Q: The target is a 4-vinyl reductase 4VR domain-containing protein from Gammaproteobacteria: MPKKASDIFNETNYVFGSKGDFKDAFPEIQEMSINVTELESLIWMKEQAAHYLTVDYPGGEYIDCTNPSCDGGGFSMGNILRGAVNGKEEEIEKSITCQGAETSGRRCMHAFKVNGSIKYRA

The starting binder is a nanobody: QVQLQESGGGLVQAGGSLRLTCALSERTDRIYSMGWFRQPPGKEREFVASLYWDGGDTHYTDSVKGRFTISRDNAENTLYLQMNSLKTEDTAVYYCAAAVPDYSSNNEFEQYWGQGTQVTVSS

Predicted structure:
């Protein structure tokens, strides 16, 4: 089975270069409510998976794709959150390509929609 | 901004054929994928067909397989939908859509939609 992004890049926390939990990596975030929808193509077709992320259940640095033929598949949710914190973004709406490749060498065509909100500590 | 313009719609009798064309306003943007959607009267927009730009792989909704063909021009800025053996159920406004890289990030993309072209299939 091909490895996924989380298998390759240490999925257990959002902390860059060190271990920690979500609040250590993102102390600026008081609350978040984020939906991540995986689609089988970049032109919105069929939902493959869905994730709901909160500060209590934030997941890991990477969210993996469900394409069984994709090596390194997924995307960095941590990079999305770091960008949001840097810009003090309260609303997130992003469409993200899968970073992996199929074993044939073709790009993985799975995509992710990231939609939600972040409340920052004053 | 990327703009999409559909053309080729019209009135046709059942069993007939039409060819839809979708042109991008700018040729210089990379395209990840393009596709066709349709909105039948009183219904929500639904997927019809898509094409992955680099590899040319195609995907179709079941109701059009064998009748519709999605293709592109080697000029790399035009998408087609050849619609054969048209049925009254194919009556809809047809929309072109594109997934285009967002240069603000390595993996982000934006979806763009055309204004639509009416296809009416009469019995």
């Amino acid at each position: 089975m091909p490895k996924k992004a989380s298998d390759i890049f240490n999925e257990t926390n959002y902390v860059f270069g060190s271990k920690g939990d979500f609040k250590d990596a993102f102390p600026e975030i008081q609350e978040m409510s984020i939906n991540v929808t995986e689609l089988e193509s970049l032109i919105w077709m069929k939902e493959q998976a869905a994730h709901y992320l909160t500060v209590d259940y934030p997941g890991g640095e990477y969210i993996d794709c469900t394409n069984p033929s994709c090596d390194g598949g997924g995307f960095s949710m941590g990079n999305i959150l770091r960008g949001a914190v840097n810009g003090k973004e309260e609303e997130i709406e992003k469409s993200i390509t899968c970073q992996g490749a199929e074993t044939s060498g073709r790009r993985c065509m799975h995509a992710f929609k990231v939609n939600g909100s972040i409340k920052y500590r004053a | 901004q990327v703009q999409l313009q559909e053309s080729g719609g019209g009135l046709v009798q059942a069993g007939g054929s039409l060819r839809l064309t979708c042109a991008l306003s700018e040729r210089t943007d990379r395209i990840y994928s393009m596709g066709w959607f349709r909105q039948p009267p009183g219904k929500e927009r639904e997927f019809v067909a898509s094409l992955y730009w680099d590899g040319g792989d195609t995907h179709y909704t079941d109701s059009v397989k064998g009748r519709f063909t999605i293709s592109r021009d080697n000029a790399e800025n035009t998408l087609y939908l050849q619609m054969n053996s048209l049925k009254t159920e194919d009556t809809a406004v047809y929309y072109c859509a594109a997934a285009v890289p967002d240069y603000s990030s390595n993996n982000e993309f934006e979806q763009y939609w055309g204004q639509g072209t009416q296809v009416t299939v009469s019995s």

How does it sit on the target?

A: The structures and binding outcomes here are all computed predictions, not measurements. Numbering is sequential along each chain, with no antibody scheme. In CDR3, the binder's N107 and F109 pair backbone to backbone with target strand residues T97 and S95, while E108 forms a salt bridge with target K94. CDR1, CDR3 and framework side chains meet the target loop carrying L42, I43 and W44. CDR1 and CDR2 reach another target loop, at R106, R107 and M109.

Q: Before I put Q111R on the order sheet, does it hurt predicted binding?

A: Yes, badly, so the starting design remains the parent. The binder's Q111 hydrogen-bonds to the backbone of target L42. Arginine is longer and positively charged, and may not fit there, but the variant cannot be placed reliably enough to tell.

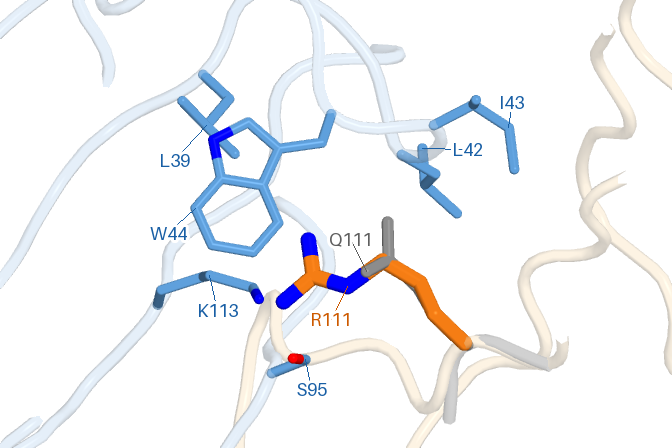
Q111R laid onto the parent's pose near target L42, I43 and K113, with the old side chain gray, the new one orange and target residues blue. These views use one predicted model apiece and draw its polar contacts as dashes; a bond that most other predictions lack is treated as absent in the text.

Q: Might the variant with Y32L and S33D be expected to bind more poorly?

A: No, it should bind better, and it becomes the parent. The binder's Y32 lies against target L42, T97 and R107; leucine keeps the L42 contact and hydrogen-bonds to R107 through its backbone. D33 keeps serine's contact with target I43, adds L42 and forms a salt bridge with R107. Pairing those charges may help, but neither replacement can be credited separately.

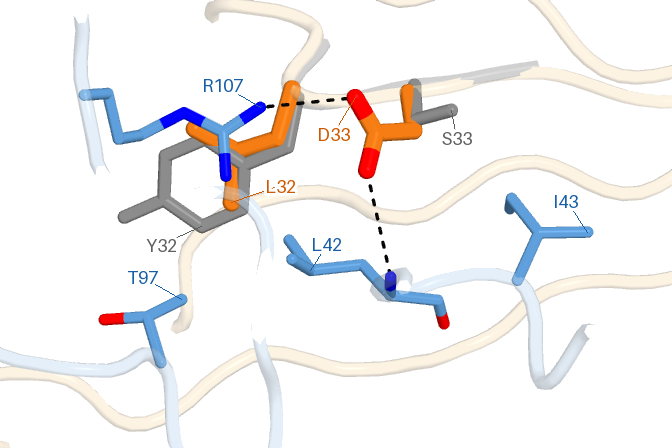
Y32L and S33D beside target L42, I43, T97 and R107.

Q: Is the F109G version predicted to be a better binder than the parent?

A: Yes, and it is carried forward. Phenylalanine touches target L42, S95, I96, T97 and A111, whereas glycine keeps only the backbone pairing with S95. Meanwhile, the binder's D33 trades its salt bridge for hydrogen bonds to target S41 and the I43 backbone. Removing the ring may let the nanobody settle more comfortably.

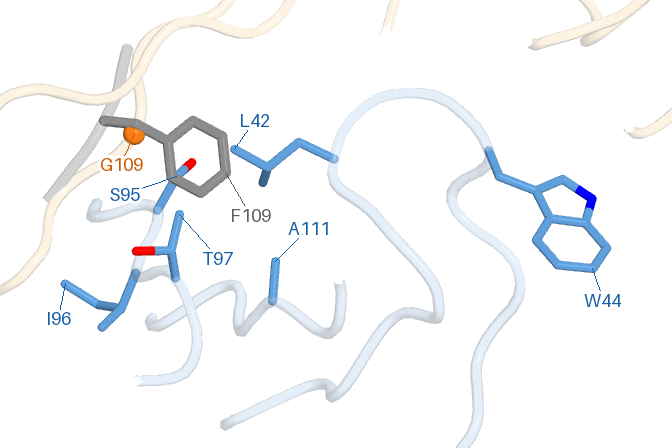
F109G beside target L42, S95, I96 and T97.

Q: Does the Y52I variant retain less predicted affinity than the parent?

A: Yes, it retains less, so tyrosine stays. In this parent, Y52 hydrogen-bonds to the backbone of target E40 and rests against S41 and M109. Isoleucine keeps only the M109 contact, suggesting that the site benefits from tyrosine's reach and polar tip.

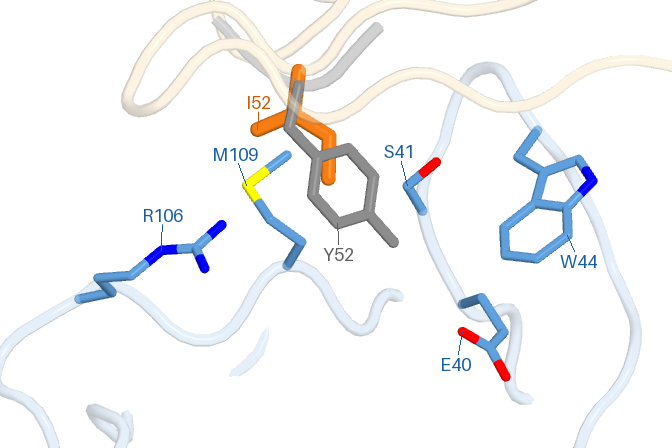
Y52I with target E40, S41 and M109.

Q: Before I order H59V, is it expected to hurt binding?

A: Yes, predicted binding suffers greatly, and the parent stands. The binder's H59 lies against target W44, while valine finds no lasting contact. The binder's D33 and Y52 also lose their hydrogen bonds to the backbone of target I43 and E40. A short, branched side chain probably cannot reach the tryptophan as the flat histidine ring does.

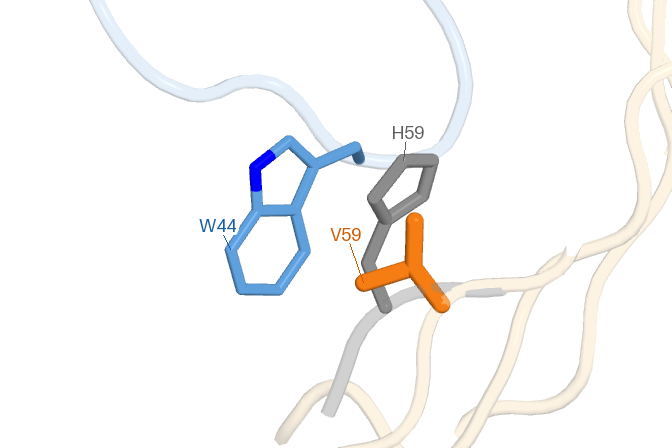
H59V next to target W44.

Q: Might D33M be expected to bind more poorly?

A: Yes, far poorer binding is expected, so aspartate stays. The binder's D33 hydrogen-bonds to target S41 and the I43 backbone, and touches I43 and M109. Methionine is longer and lacks the carboxylate that accepts those bonds. That is a plausible cause, though the variant has no dependable pose.

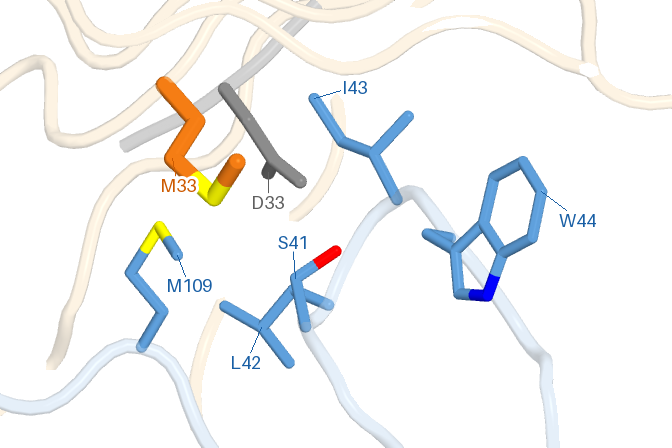
D33M among target S41, I43 and M109.

Q: Is the A99P version a better binder in the predictions?

A: No, it is a much poorer one and is dropped. Like alanine, proline touches target L42 and I43. However, the binder's D33 and Y52 lose their bonds to the backbone of target I43 and E40, even as new contacts appear elsewhere. Proline restricts the backbone and has no amide hydrogen, so it may distort the base of CDR3.

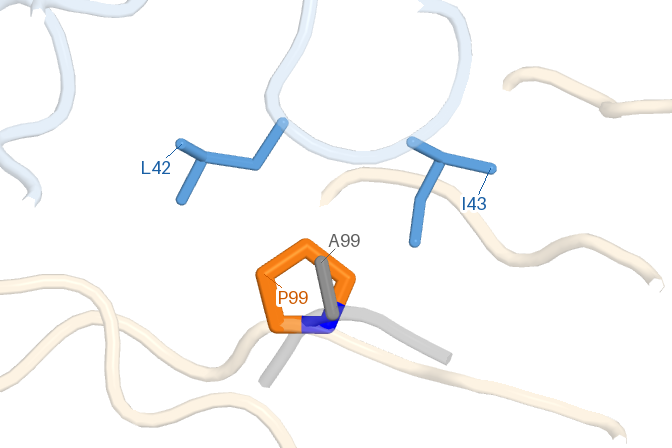
A99P beside target L42 and I43.

Q: Does the variant with G109F and Q111M retain less predicted affinity?

A: Yes, it retains less, and neither replacement is kept. The ring regains its contacts along the target strand, and the binder's D33 switches back from hydrogen bonds to its salt bridge. M111 touches target I43 but gives up glutamine's bonds to K113 and the L42 backbone. Undoing F109G probably contributes, while methionine's share is unclear.

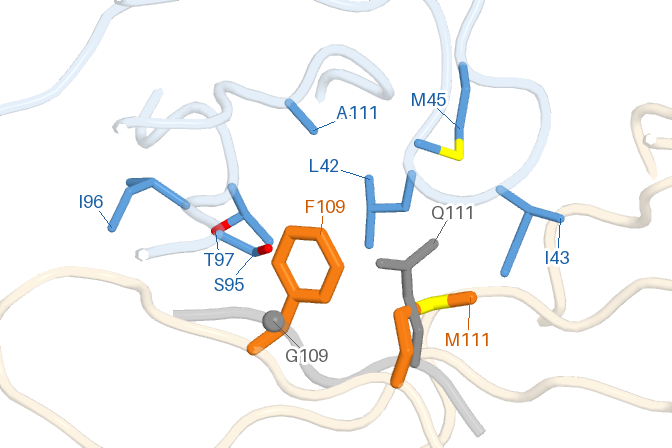
G109F and Q111M with target L42, I43, S95, I96 and T97.

Q: Before L32N goes on the order sheet, does it hurt modelled binding?

A: Yes, modelled binding suffers, so leucine stays. The binder's L32 leans on target R107. Asparagine hydrogen-bonds to that arginine and touches target M109, while the binder's N106 loses contact with target I80. The new bond may not repay the cost of stripping water from a polar amide.

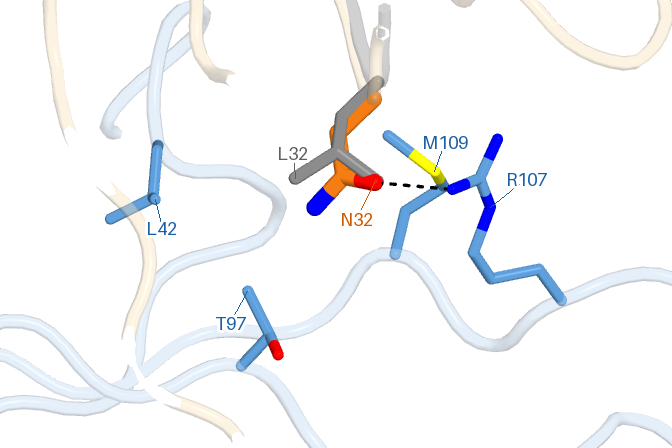
L32N near target L42, T97, R107 and M109.

Q: Might L32V with D33K be expected to bind more poorly?

A: Yes, far more poorly, and the parent is unchanged. Its L32 touches target R107 and its D33 bonds to target S41 and I43, but no trustworthy arrangement emerges for the variant. Lysine cannot accept those bonds and may repel the arginine, although valine could share the blame.

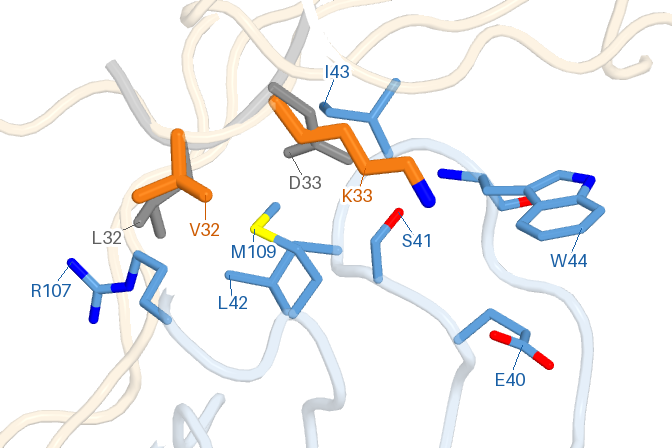
L32V and D33K laid onto the parent's pose near target S41, I43, R107 and M109.

Q: Is the A99V version predicted to bind better than the parent?

A: Yes, it is the better predicted binder and becomes the parent. Valine meets the same target residues as alanine, L42 and I43, and may fill the hydrophobic space more fully. The binder's R30 and I31 gain backbone hydrogen bonds to target R107, and its L32 reaches target T97. Its D33 and Y52 lose their bonds to the backbone of target I43 and E40, so those losses alone are unlikely to explain H59V or A99P.

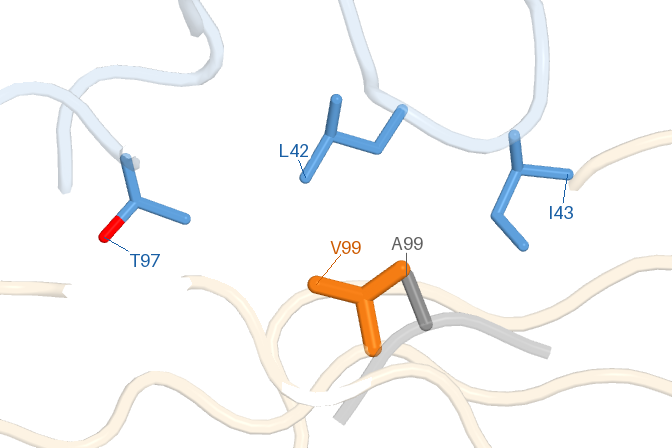
A99V with target L42, I43 and T97.

Q: Does D54Q retain less predicted affinity than this parent?

A: No, about the same, and the parent keeps aspartate. Both side chains lie against target R106 and R107 and bond to the R107 backbone. Glutamine replaces the salt bridge to R107 with a hydrogen bond, so a neutral polar partner seems sufficient here.

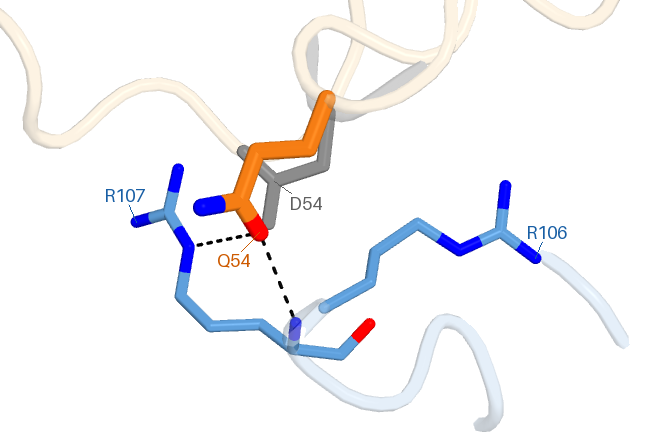
D54Q beside target R106 and R107.

Q: Before I order E108Y, is it expected to hurt binding?

A: No, it is predicted to be essentially neutral, and it is not adopted. Glutamate forms a salt bridge with target K94 and touches I96, while tyrosine lies against target I80, K94 and I96. The binder's N106 also loses its bonds to target S76 and N79. Added hydrophobic contact may offset the lost polar interactions.

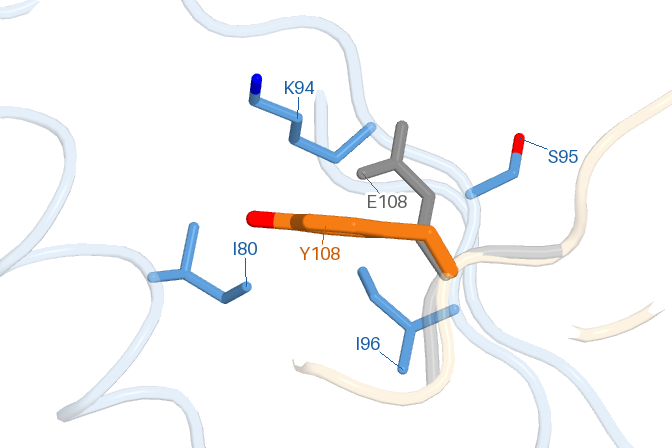
E108Y among target I80, K94 and I96.

Q: Might D57L be expected to bind more poorly?

A: Yes, poorer binding is expected, so aspartate stays. The binder's D57 forms a salt bridge with target R106, whereas leucine only grazes target M109. Here the charge pair appears to be lost with little in return.

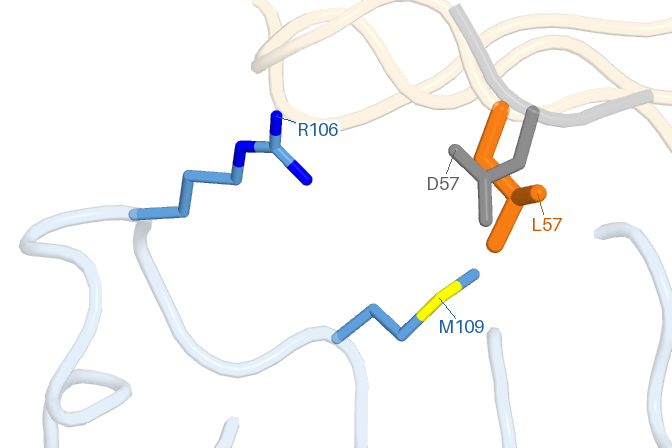
D57L near target R106 and M109.

Q: Is the binder's N107R version better in the predictions?

A: No, they are on par, and asparagine stays. Either residue bonds to target T97 through its backbone and touches target Q99. Arginine adds a bond to the backbone of target C98, while the binder's N106 loses its bonds to target S76 and N79. This position seems to work mainly through its backbone, which would explain the tolerance.

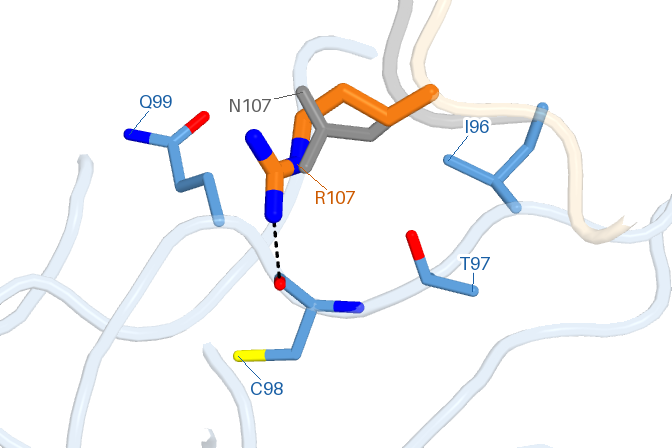
The binder's N107R beside target T97, C98 and Q99.

Q: Does the variant with D33S and Q111M retain less predicted affinity?

A: Yes, far less, and both are discarded. The binder's D33 bonds to target S41 and rests on I43 and M109, while serine merely brushes S41 and I43. Q111 makes only glancing contacts in this parent, and methionine settles against target L42. Losing the aspartate contacts is a plausible cause, but the two effects cannot be separated.

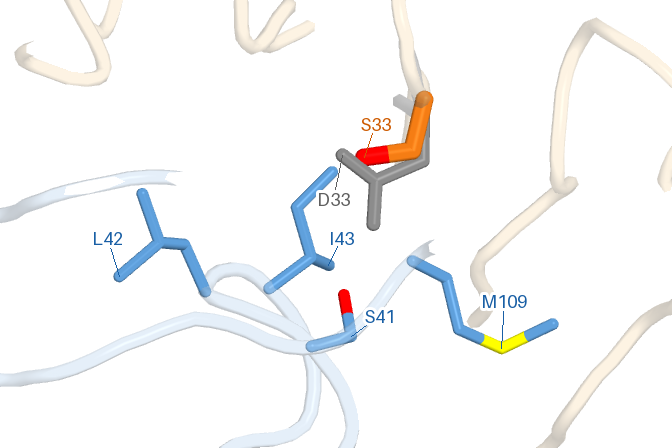
D33S with target S41, L42, I43 and M109.

Q: Before I put G35Y on the order sheet, does it hurt predicted binding?

A: Yes, severely, so glycine stays. The binder's G35 sits just within reach of target I43. A tyrosine ring may crowd that target loop, although the variant's placement is too uncertain to confirm a clash.

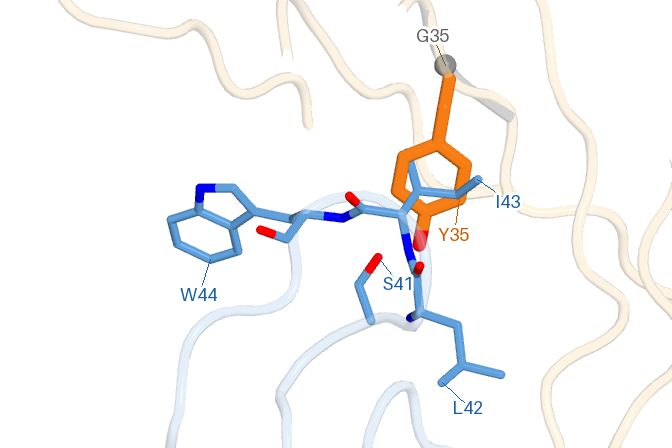
G35Y laid onto the parent's pose near target S41, L42, I43 and W44.

Q: Which design comes out best overall?

A: The one carrying Y32L, S33D, A99V and F109G. It is predicted to bind far better than the start, with a confidently modelled interface. Its sequence is: QVQLQESGGGLVQAGGSLRLTCALSERTDRILDMGWFRQPPGKEREFVASLYWDGGDTHYTDSVKGRFTISRDNAENTLYLQMNSLKTEDTAVYYCAAVVPDYSSNNEGEQYWGQGTQVTVSS

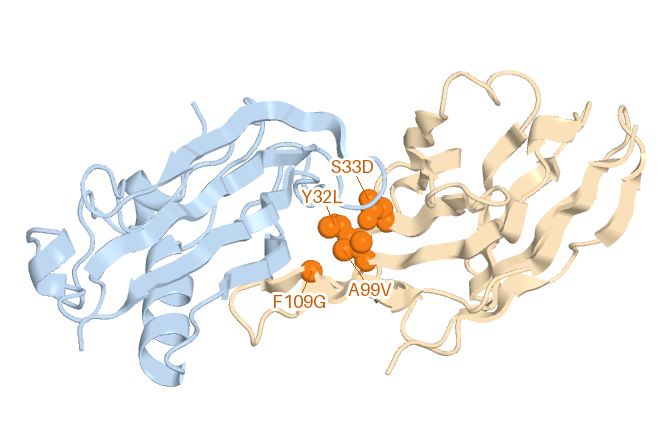
The whole final complex, with the target pale blue, the binder pale orange and the side chains that differ from the start as orange spheres.

Q: What does this target want from a binder?

A: The predictions favor a close fit around target L42, I43 and W44. On the binder, that means valine at 99, histidine at 59 and room left by glycine at 35, with framework F37 and F47 also in contact. Aspartate at 33 and tyrosine at 52 supply hydrogen bonds to neighboring target S41 and E40.

Facing target R106 and R107, the predictions favor leucine at binder position 32 and aspartate at 57, with either aspartate or glutamine at 54. Along the target strand, they favor backbone pairing from binder positions 107 and 109, with glycine preferred to phenylalanine at 109. Binder position 107 also tolerates arginine, and 108 tyrosine.

The predictions argue most strongly against tyrosine at 35, proline at 99, valine at 59, arginine at 111 and the variants that give up the binder's D33. They also caution against judging a side chain by its own contacts, since a replacement that touches less of the target can still improve the interface as a whole.